Side-chain changes in an antibody Fv against UPF0102 protein D6697_11170

How can an antibody cover a patch of greasy side chains when charged groups lie right beside it? That was the problem posed by this site on UPF0102 protein D6697_11170, where phenylalanines and a cysteine sat among an arginine and several acidic residues. Burying nonpolar surface is generally favorable, but stripping water from a charge is costly unless it finds a partner.

The target sequence was: MSRHRLARCGEEEAAQYLQAQGYTILARNWRKREGELDIVAHDNETLAFIEVKTRRTLTQGTAEESIDPRKQSQLARLAQRFLAEHPHLAFRECRFDVVVVDKTVLPSQIRHYRNAFDPPDSV

The starting Fv was: VH: EVQLLESGGGLVQPGGSLRLSCAASGFTLGKYSMSWVRQAPGKGLEWVSSIINGVNVTYYADSVKGRFTISRDNSKNTLYLQMNSLRAEDTAVYYCARFTPDTELKPGEGDVWGQGTTVTVSS VL: QAVLTQPASLSASPGASASLTCTLRSGINVGGYTIYWYQQKPGSPPQYLLRYYTDSYKQQGSGVPSRFSGSKDASANAGILLISGLQSEDEADYYCMILYKQRDVFGGGTKLTVL

Here is the predicted structure of the unmutated complex.
């Protein structure tokens, strides 16, 4: 399976998992010139910007939920743009999450890391 | 232990400027959305401005838009309200508030208000 | 048209119950909003009481007596703060609030007098 097809399968599984957990999916693959928001989901008064990672191999060392600072800044800028384009969306807070779709096991296992990072102040 | 302490209020002439500060203790200010709410003498509560956690997105009441600027300095754990072009109708006690989201309710904490700082705009 | 309307005043006897209403403007359905309630005594900042979205999504503030409760009246399009077993210390101003179009919108407040 190609990297693109595997990533799309992982994002679909993540979206289905989130819906089963009670989230409303507002957007998927929301793309701008500077990048993409994988999933934007709403739960009551919380708005979650969710990065989906598909795990194909057993990896040690680096925490699977980690997002490097450059990516954190990119996601924060994309989130700001999303909010600007959705001015009537009501929420009390924003959250940046990671969902890992683990395909090293059968059936796939999903791990949801809430508040995976706080974006840098200077975005 | 969780506290908000406002300062910077005072007497100012119409057209003048003031900067209010809100020092937070017992929690990391940048992890929460924060608001300014004011109360004119003998009147009710009026929302002024909010800044969203983790992103640099701000919202303003129509009555202050273009004149007031909310900001935060996470290194000082402090929220600010820069007030320019002040008018008599801006006379009020100004409160900073943390409106705690549902996802943070488990510690038994509710919304947090400071004691307020008084701004008087008078000739 | 105000987004939230509260009666300006309400009086009730000690030991009785008071039902404070927070009515949403026509076209805004109470079912979609968490109703926040605050108590304010003279010379003091507001204090958080509770919030109510549904029976499954509600929260009581720390130290707020159980005789304070929140609900909704869908037919009146209103949030309700019920205070049972009224005590003299319950005499205060009460404000409701909702998050509407990214604004923290307050009602005008109700002055509760305990006679």

All structures and binding effects described here were predicted by computation, and none was measured. HC and LC mark the antibody's heavy and light chains, each numbered sequentially, and residues without a chain label belong to the target. Each mutant was made from, and compared with, the baseline, meaning the best design up to that point.

The first change, HC Gly54Asn, lay in CDR-H2, where the glycine only grazed the target's Pro119. The mutant scored above the starting design and became the baseline. The asparagine hydrogen-bonded to the backbone of Cys94 and lay against Phe96 and Pro119, so it probably helped by filling space that glycine had left empty.

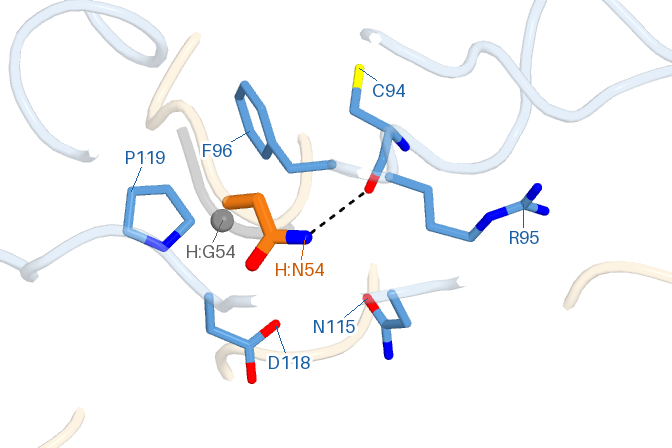
HC Gly54Asn is shown near Cys94, Phe96 and Pro119, with the old residue in gray, the new one in orange and target residues in blue. These views use one predicted model apiece and draw its polar contacts as dashes; the description keeps to bonds found in a majority of the models.

Next door, HC Val55Asn replaced a valine that rested on Gln80 and Phe96 and made a backbone hydrogen bond to Gln80. Predicted affinity was lower, and the valine stayed. The asparagine merely brushed Leu83 and Cys94, suggesting that a polar amide was a poor substitute for nonpolar packing here.

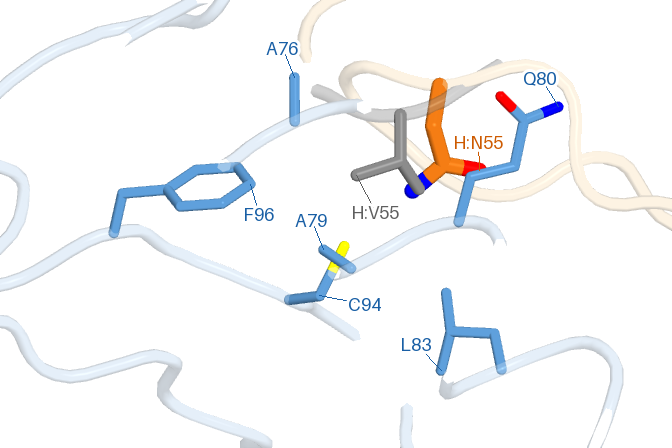
HC Val55Asn is shown with target residues Gln80, Leu83, Cys94 and Phe96.

HC Ile52Leu moved the branch point of a side chain that touched Phe91 and Cys94. This mutant scored about level with the baseline and was not kept. Leucine still met Phe91, though not Cys94, so an aliphatic group of the same size seemed sufficient.

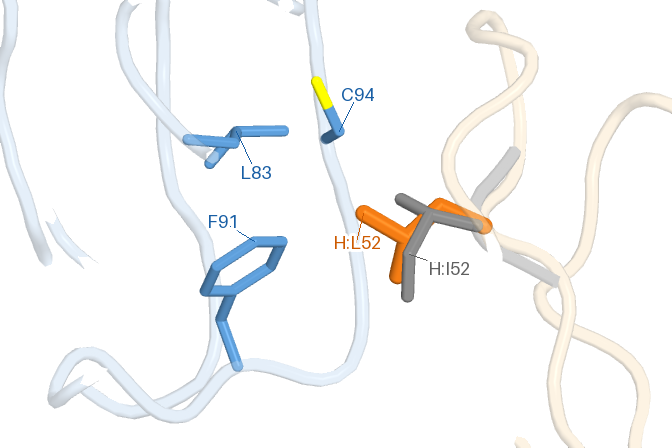
HC Ile52Leu appears beside target residues Leu83, Phe91 and Cys94.

In CDR-L3, LC Leu99Val + LC Asp104Lys altered a leucine that lay against Ala90, Phe91 and Arg92, and an aspartate that formed a salt bridge with Arg92. Predicted affinity was far lower, and both changes were dropped. The mutant could not be placed reliably on the target. Putting a positive charge beside the arginine was a plausible cause, but its effect could not be separated from that of shortening the leucine.

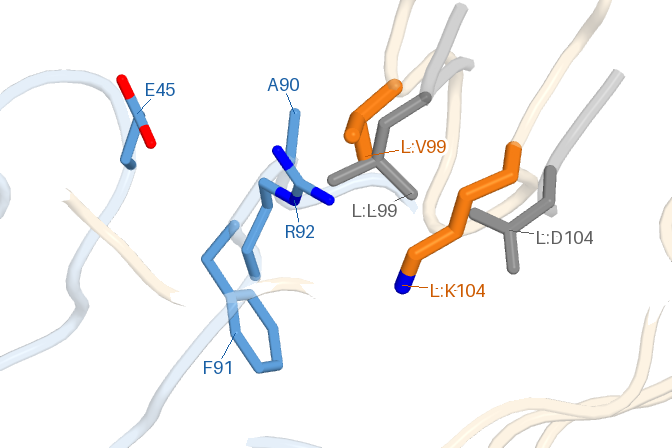
LC Leu99Val + LC Asp104Lys is shown with target residues Glu45, Ala90, Phe91 and Arg92.

LC Asn29Ser changed a CDR-L1 residue that had no consistent contact with the target. Predicted affinity hardly moved, and the baseline stood. Serine also stayed clear of the interface, and a new hydrogen bond from LC Thr34 to Asn44 brought no evident benefit.

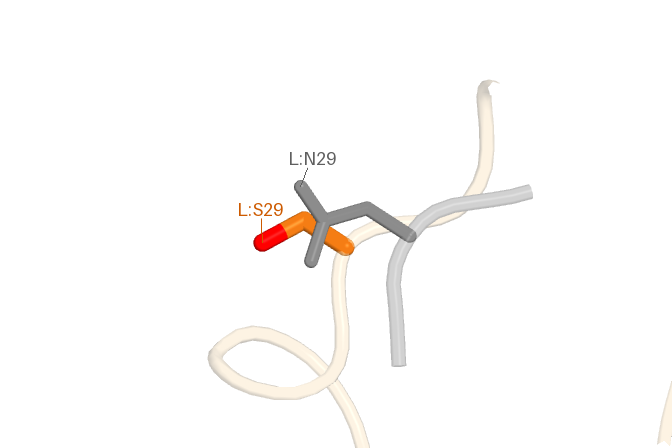
LC Asn29Ser is shown with no target residue close enough to draw.

In CDR-L2, LC Tyr57Ser removed a ring that likewise lacked a steady partner. The result was essentially a tie, so the tyrosine remained. Serine only skimmed Asn44, consistent with a position on the rim of the site.

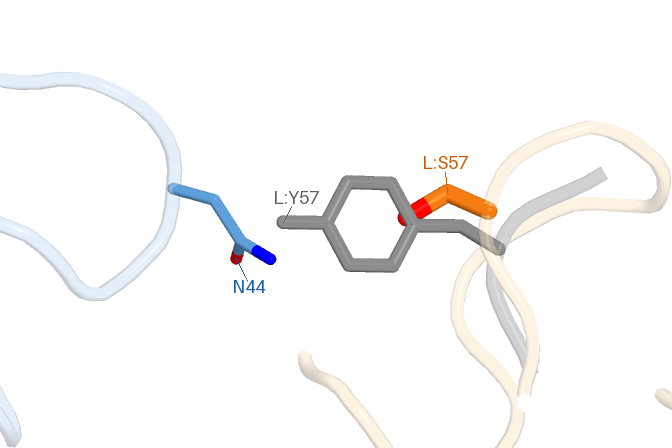
LC Tyr57Ser appears near the target's Asn44.

HC Asn54Asp put a charge in place of the amide that bonded to the Cys94 backbone and touched Phe96 and Pro119. It scored below the baseline and was set aside. Of those contacts, aspartate kept only Pro119, and it sat close to Asp118. Repulsion between the carboxylates probably added to the cost of the lost interactions.

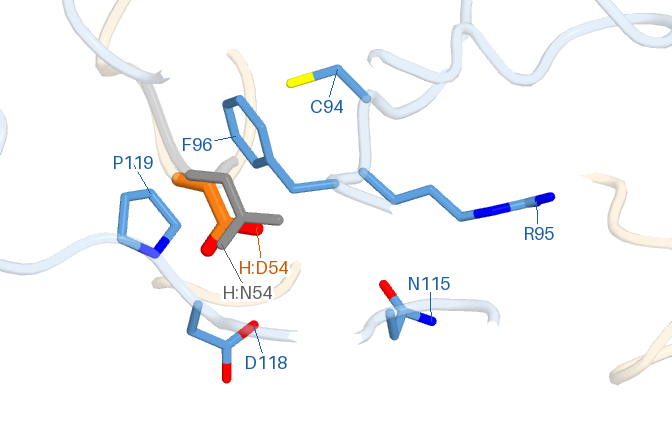
HC Asn54Asp is shown with target residues Cys94, Phe96, Asp118 and Pro119.

With HC Ile52Phe, an aromatic ring replaced the isoleucine lying on Phe91 and Cys94. Predicted affinity came out lower, so isoleucine was retained. The ring touched Phe91, while contacts shifted elsewhere: HC Val57 lost Gln80, for example, and HC Val55 gained Leu83. Since leucine had given up Cys94 without penalty, the extra bulk was the likelier problem.

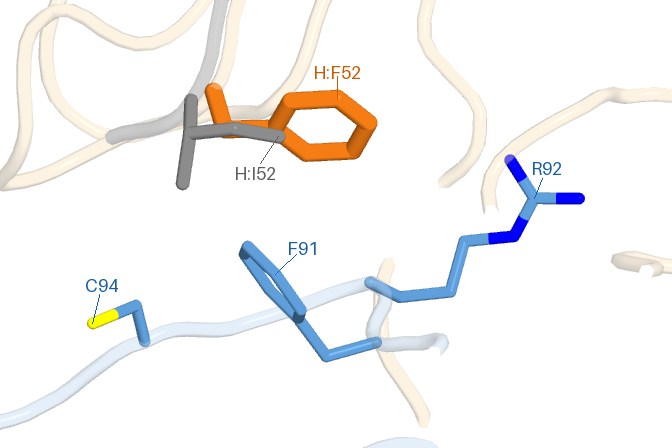
HC Ile52Phe appears with target residues Phe91, Arg92 and Cys94.

HC Asn53Ser shortened a residue that leaned on Glu93 and hydrogen-bonded to the backbone of Cys94. The mutant scored below the baseline and went no further. Serine made only glancing contact with Cys94, presumably because its hydroxyl could not reach far enough to make the bond.

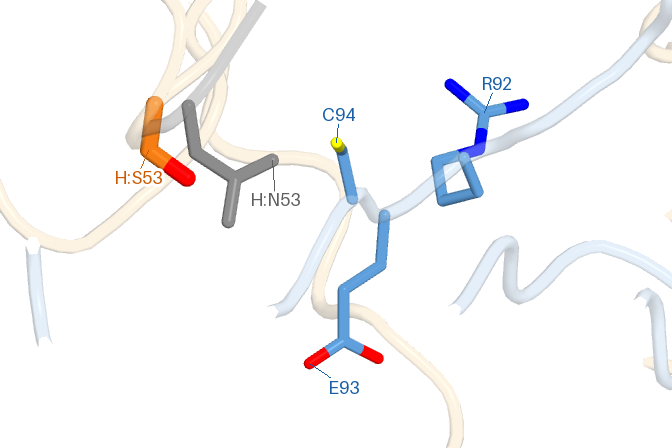
HC Asn53Ser is shown beside target residues Arg92, Glu93 and Cys94.

LC Tyr36Asp + LC Gln102Leu replaced a tyrosine hydrogen-bonded to Glu45 and a glutamine resting on Phe91. Together they gave a lower predicted affinity, and the pair was not adopted. Yet the aspartate formed a salt bridge with Arg92, and the leucine spread across Pro87, His88, Leu89 and Phe91. These contacts did not explain the decline, and neither change could be blamed alone.

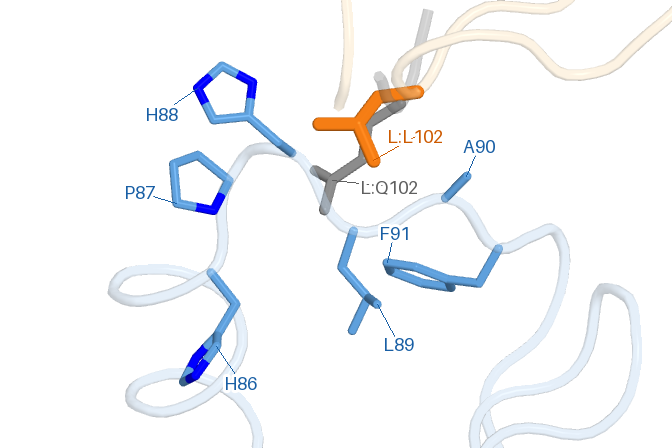
LC Gln102Leu is shown with target residues Pro87, His88, Leu89 and Phe91.

HC Ile52Glu brought a carboxylate to the position that contacted Phe91 and Cys94. It scored far below the baseline and was discarded. No dependable model of the complex emerged. Burying a charge against nonpolar side chains was probably too costly, which fitted with only leucine having matched isoleucine here.

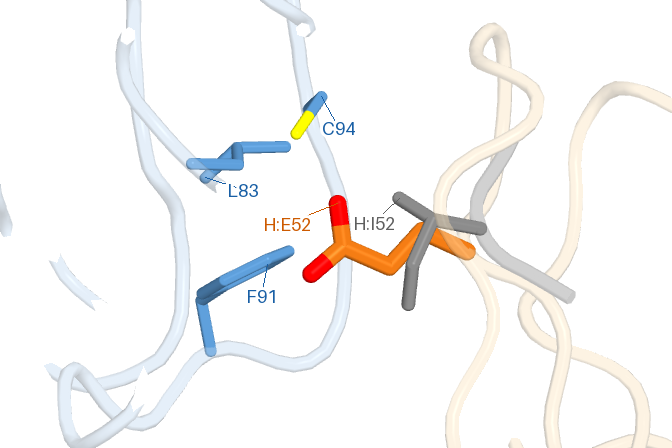
HC Ile52Glu is laid onto the earlier design's pose, near target residues Leu83, Phe91 and Cys94.

LC Leu99Ile reshaped the side chain that covered Ala90, Phe91 and Arg92. Predicted affinity was about the same, and leucine stayed. Isoleucine lost Phe91 but held Ala90 and Arg92, suggesting some tolerance of shape at this size.

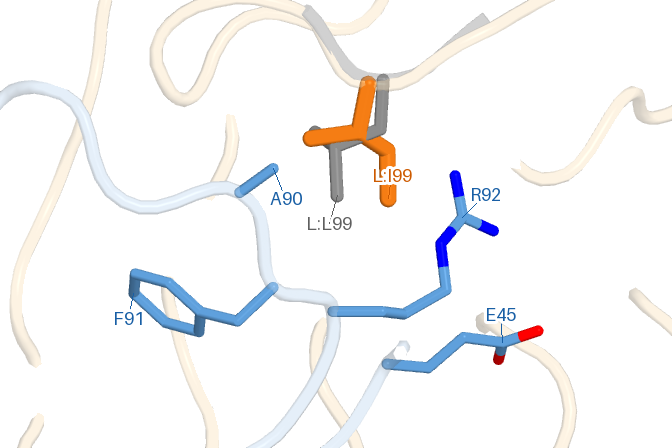
LC Leu99Ile appears with target residues Glu45, Ala90, Phe91 and Arg92.

HC Val55Ser returned to the valine that touched Gln80 and Phe96. This mutant scored below the baseline, which was again retained. Serine scarcely reached Gln80, and its neighbors suffered too, with HC Asn54 losing Phe96 and HC Val57 losing Gln80. As with asparagine at this position, the likely lesson was that valine's nonpolar bulk helped seat the loop.

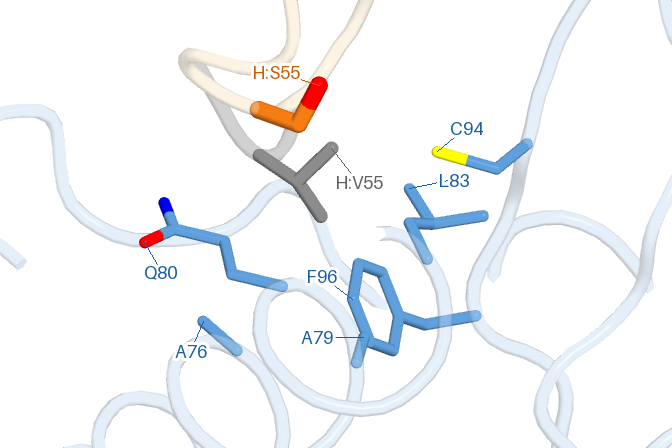
HC Val55Ser is shown with target residues Gln80, Leu83, Cys94 and Phe96.

HC Thr103Lys + LC Tyr36Asp changed a CDR-H3 threonine that had no stable contact in the baseline, along with the tyrosine bonded to Glu45. Predicted affinity was higher, and both changes entered the baseline. The lysine lay against Asp43 and formed a salt bridge with it. The aspartate paired with Arg92, despite sitting near the like-charged Glu45, and LC Met97 also gained contact with Arg92. Better charge matching probably accounted for the gain, although neither change was tested alone, and LC Tyr36Asp had also been part of a losing pair.

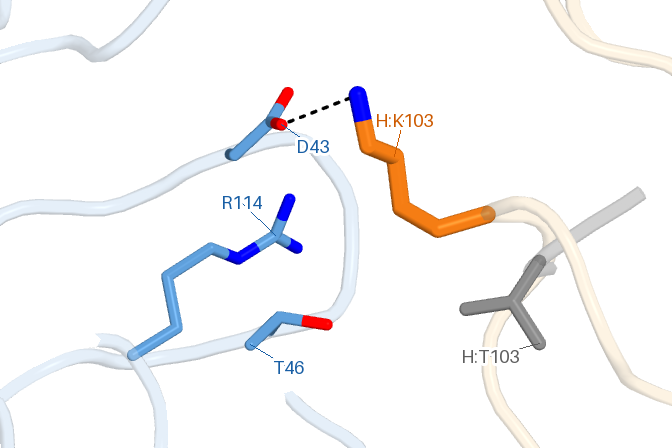
HC Thr103Lys is shown with the old binder laid onto the new pose, near target residues Asp43, Thr46 and Arg114.

HC Asn54Met put a flexible thioether in place of the amide that bonded to the Cys94 backbone and met Phe96 and Pro119. It scored above the baseline and was carried forward. Methionine gave up the hydrogen bond but stretched across Phe96, Asp118 and Pro119. Among other shifts, HC Lys31 reached Val123, and HC Asn74 traded a hydrogen bond with Asp121 for one with the Ser122 backbone. Across glycine, asparagine, aspartate and methionine, uncharged packing that reached Phe96 seemed to matter more than the hydrogen bond.

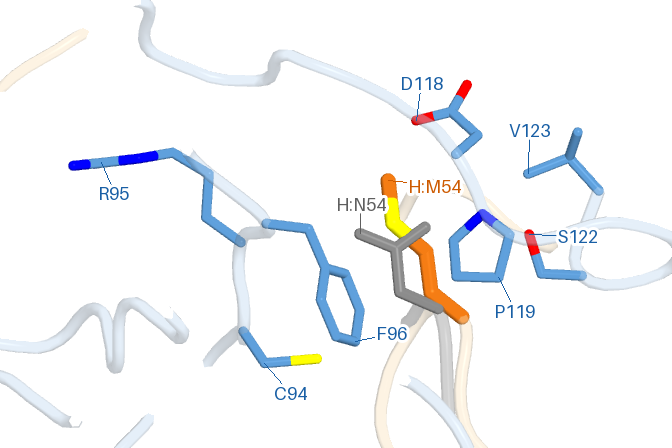
HC Asn54Met appears with target residues Phe96, Asp118, Pro119, Ser122 and Val123.

The best design overall thus carried HC Gly54Met + HC Thr103Lys + LC Tyr36Asp. It scored far above the starting Fv, and its interface was predicted with confidence.

Its sequence was: VH: EVQLLESGGGLVQPGGSLRLSCAASGFTLGKYSMSWVRQAPGKGLEWVSSIINMVNVTYYADSVKGRFTISRDNSKNTLYLQMNSLRAEDTAVYYCARFTPDKELKPGEGDVWGQGTTVTVSS VL: QAVLTQPASLSASPGASASLTCTLRSGINVGGYTIDWYQQKPGSPPQYLLRYYTDSYKQQGSGVPSRFSGSKDASANAGILLISGLQSEDEADYYCMILYKQRDVFGGGTKLTVL

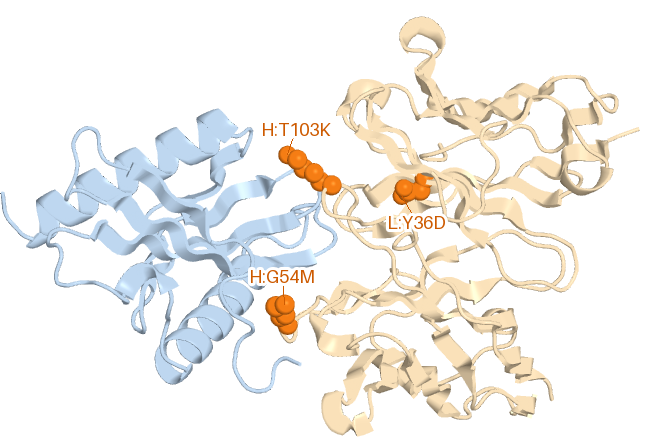
The whole final complex is shown with the target in pale blue, the binder in pale orange and the side chains that differ from the start as orange spheres.

What, then, did this target want from a binder? The predictions favored a largely nonpolar CDR-H2 face. That meant isoleucine or leucine at HC 52 against Phe91, methionine at HC 54 across Phe96 and Pro119, and valine at HC 55 against Gln80 and Phe96. Among them, asparagine at HC 53 supplied a hydrogen bond to the Cys94 backbone.

Beside that face, the predictions favored complementary charges, with aspartates at LC 36 and LC 104 meeting Arg92 and lysine at HC 103 meeting Asp43, although each of these positions was varied only in a double mutant. Leucine or isoleucine suited LC 99, next to Ala90 and Arg92, while serine at LC 29 or LC 57 made little difference. The predictions argued against acidic side chains at HC 52 or HC 54, a bulky ring at HC 52, a shortened side chain at HC 53, small polar residues at HC 55, and the combination of lysine at LC 104 with valine at LC 99.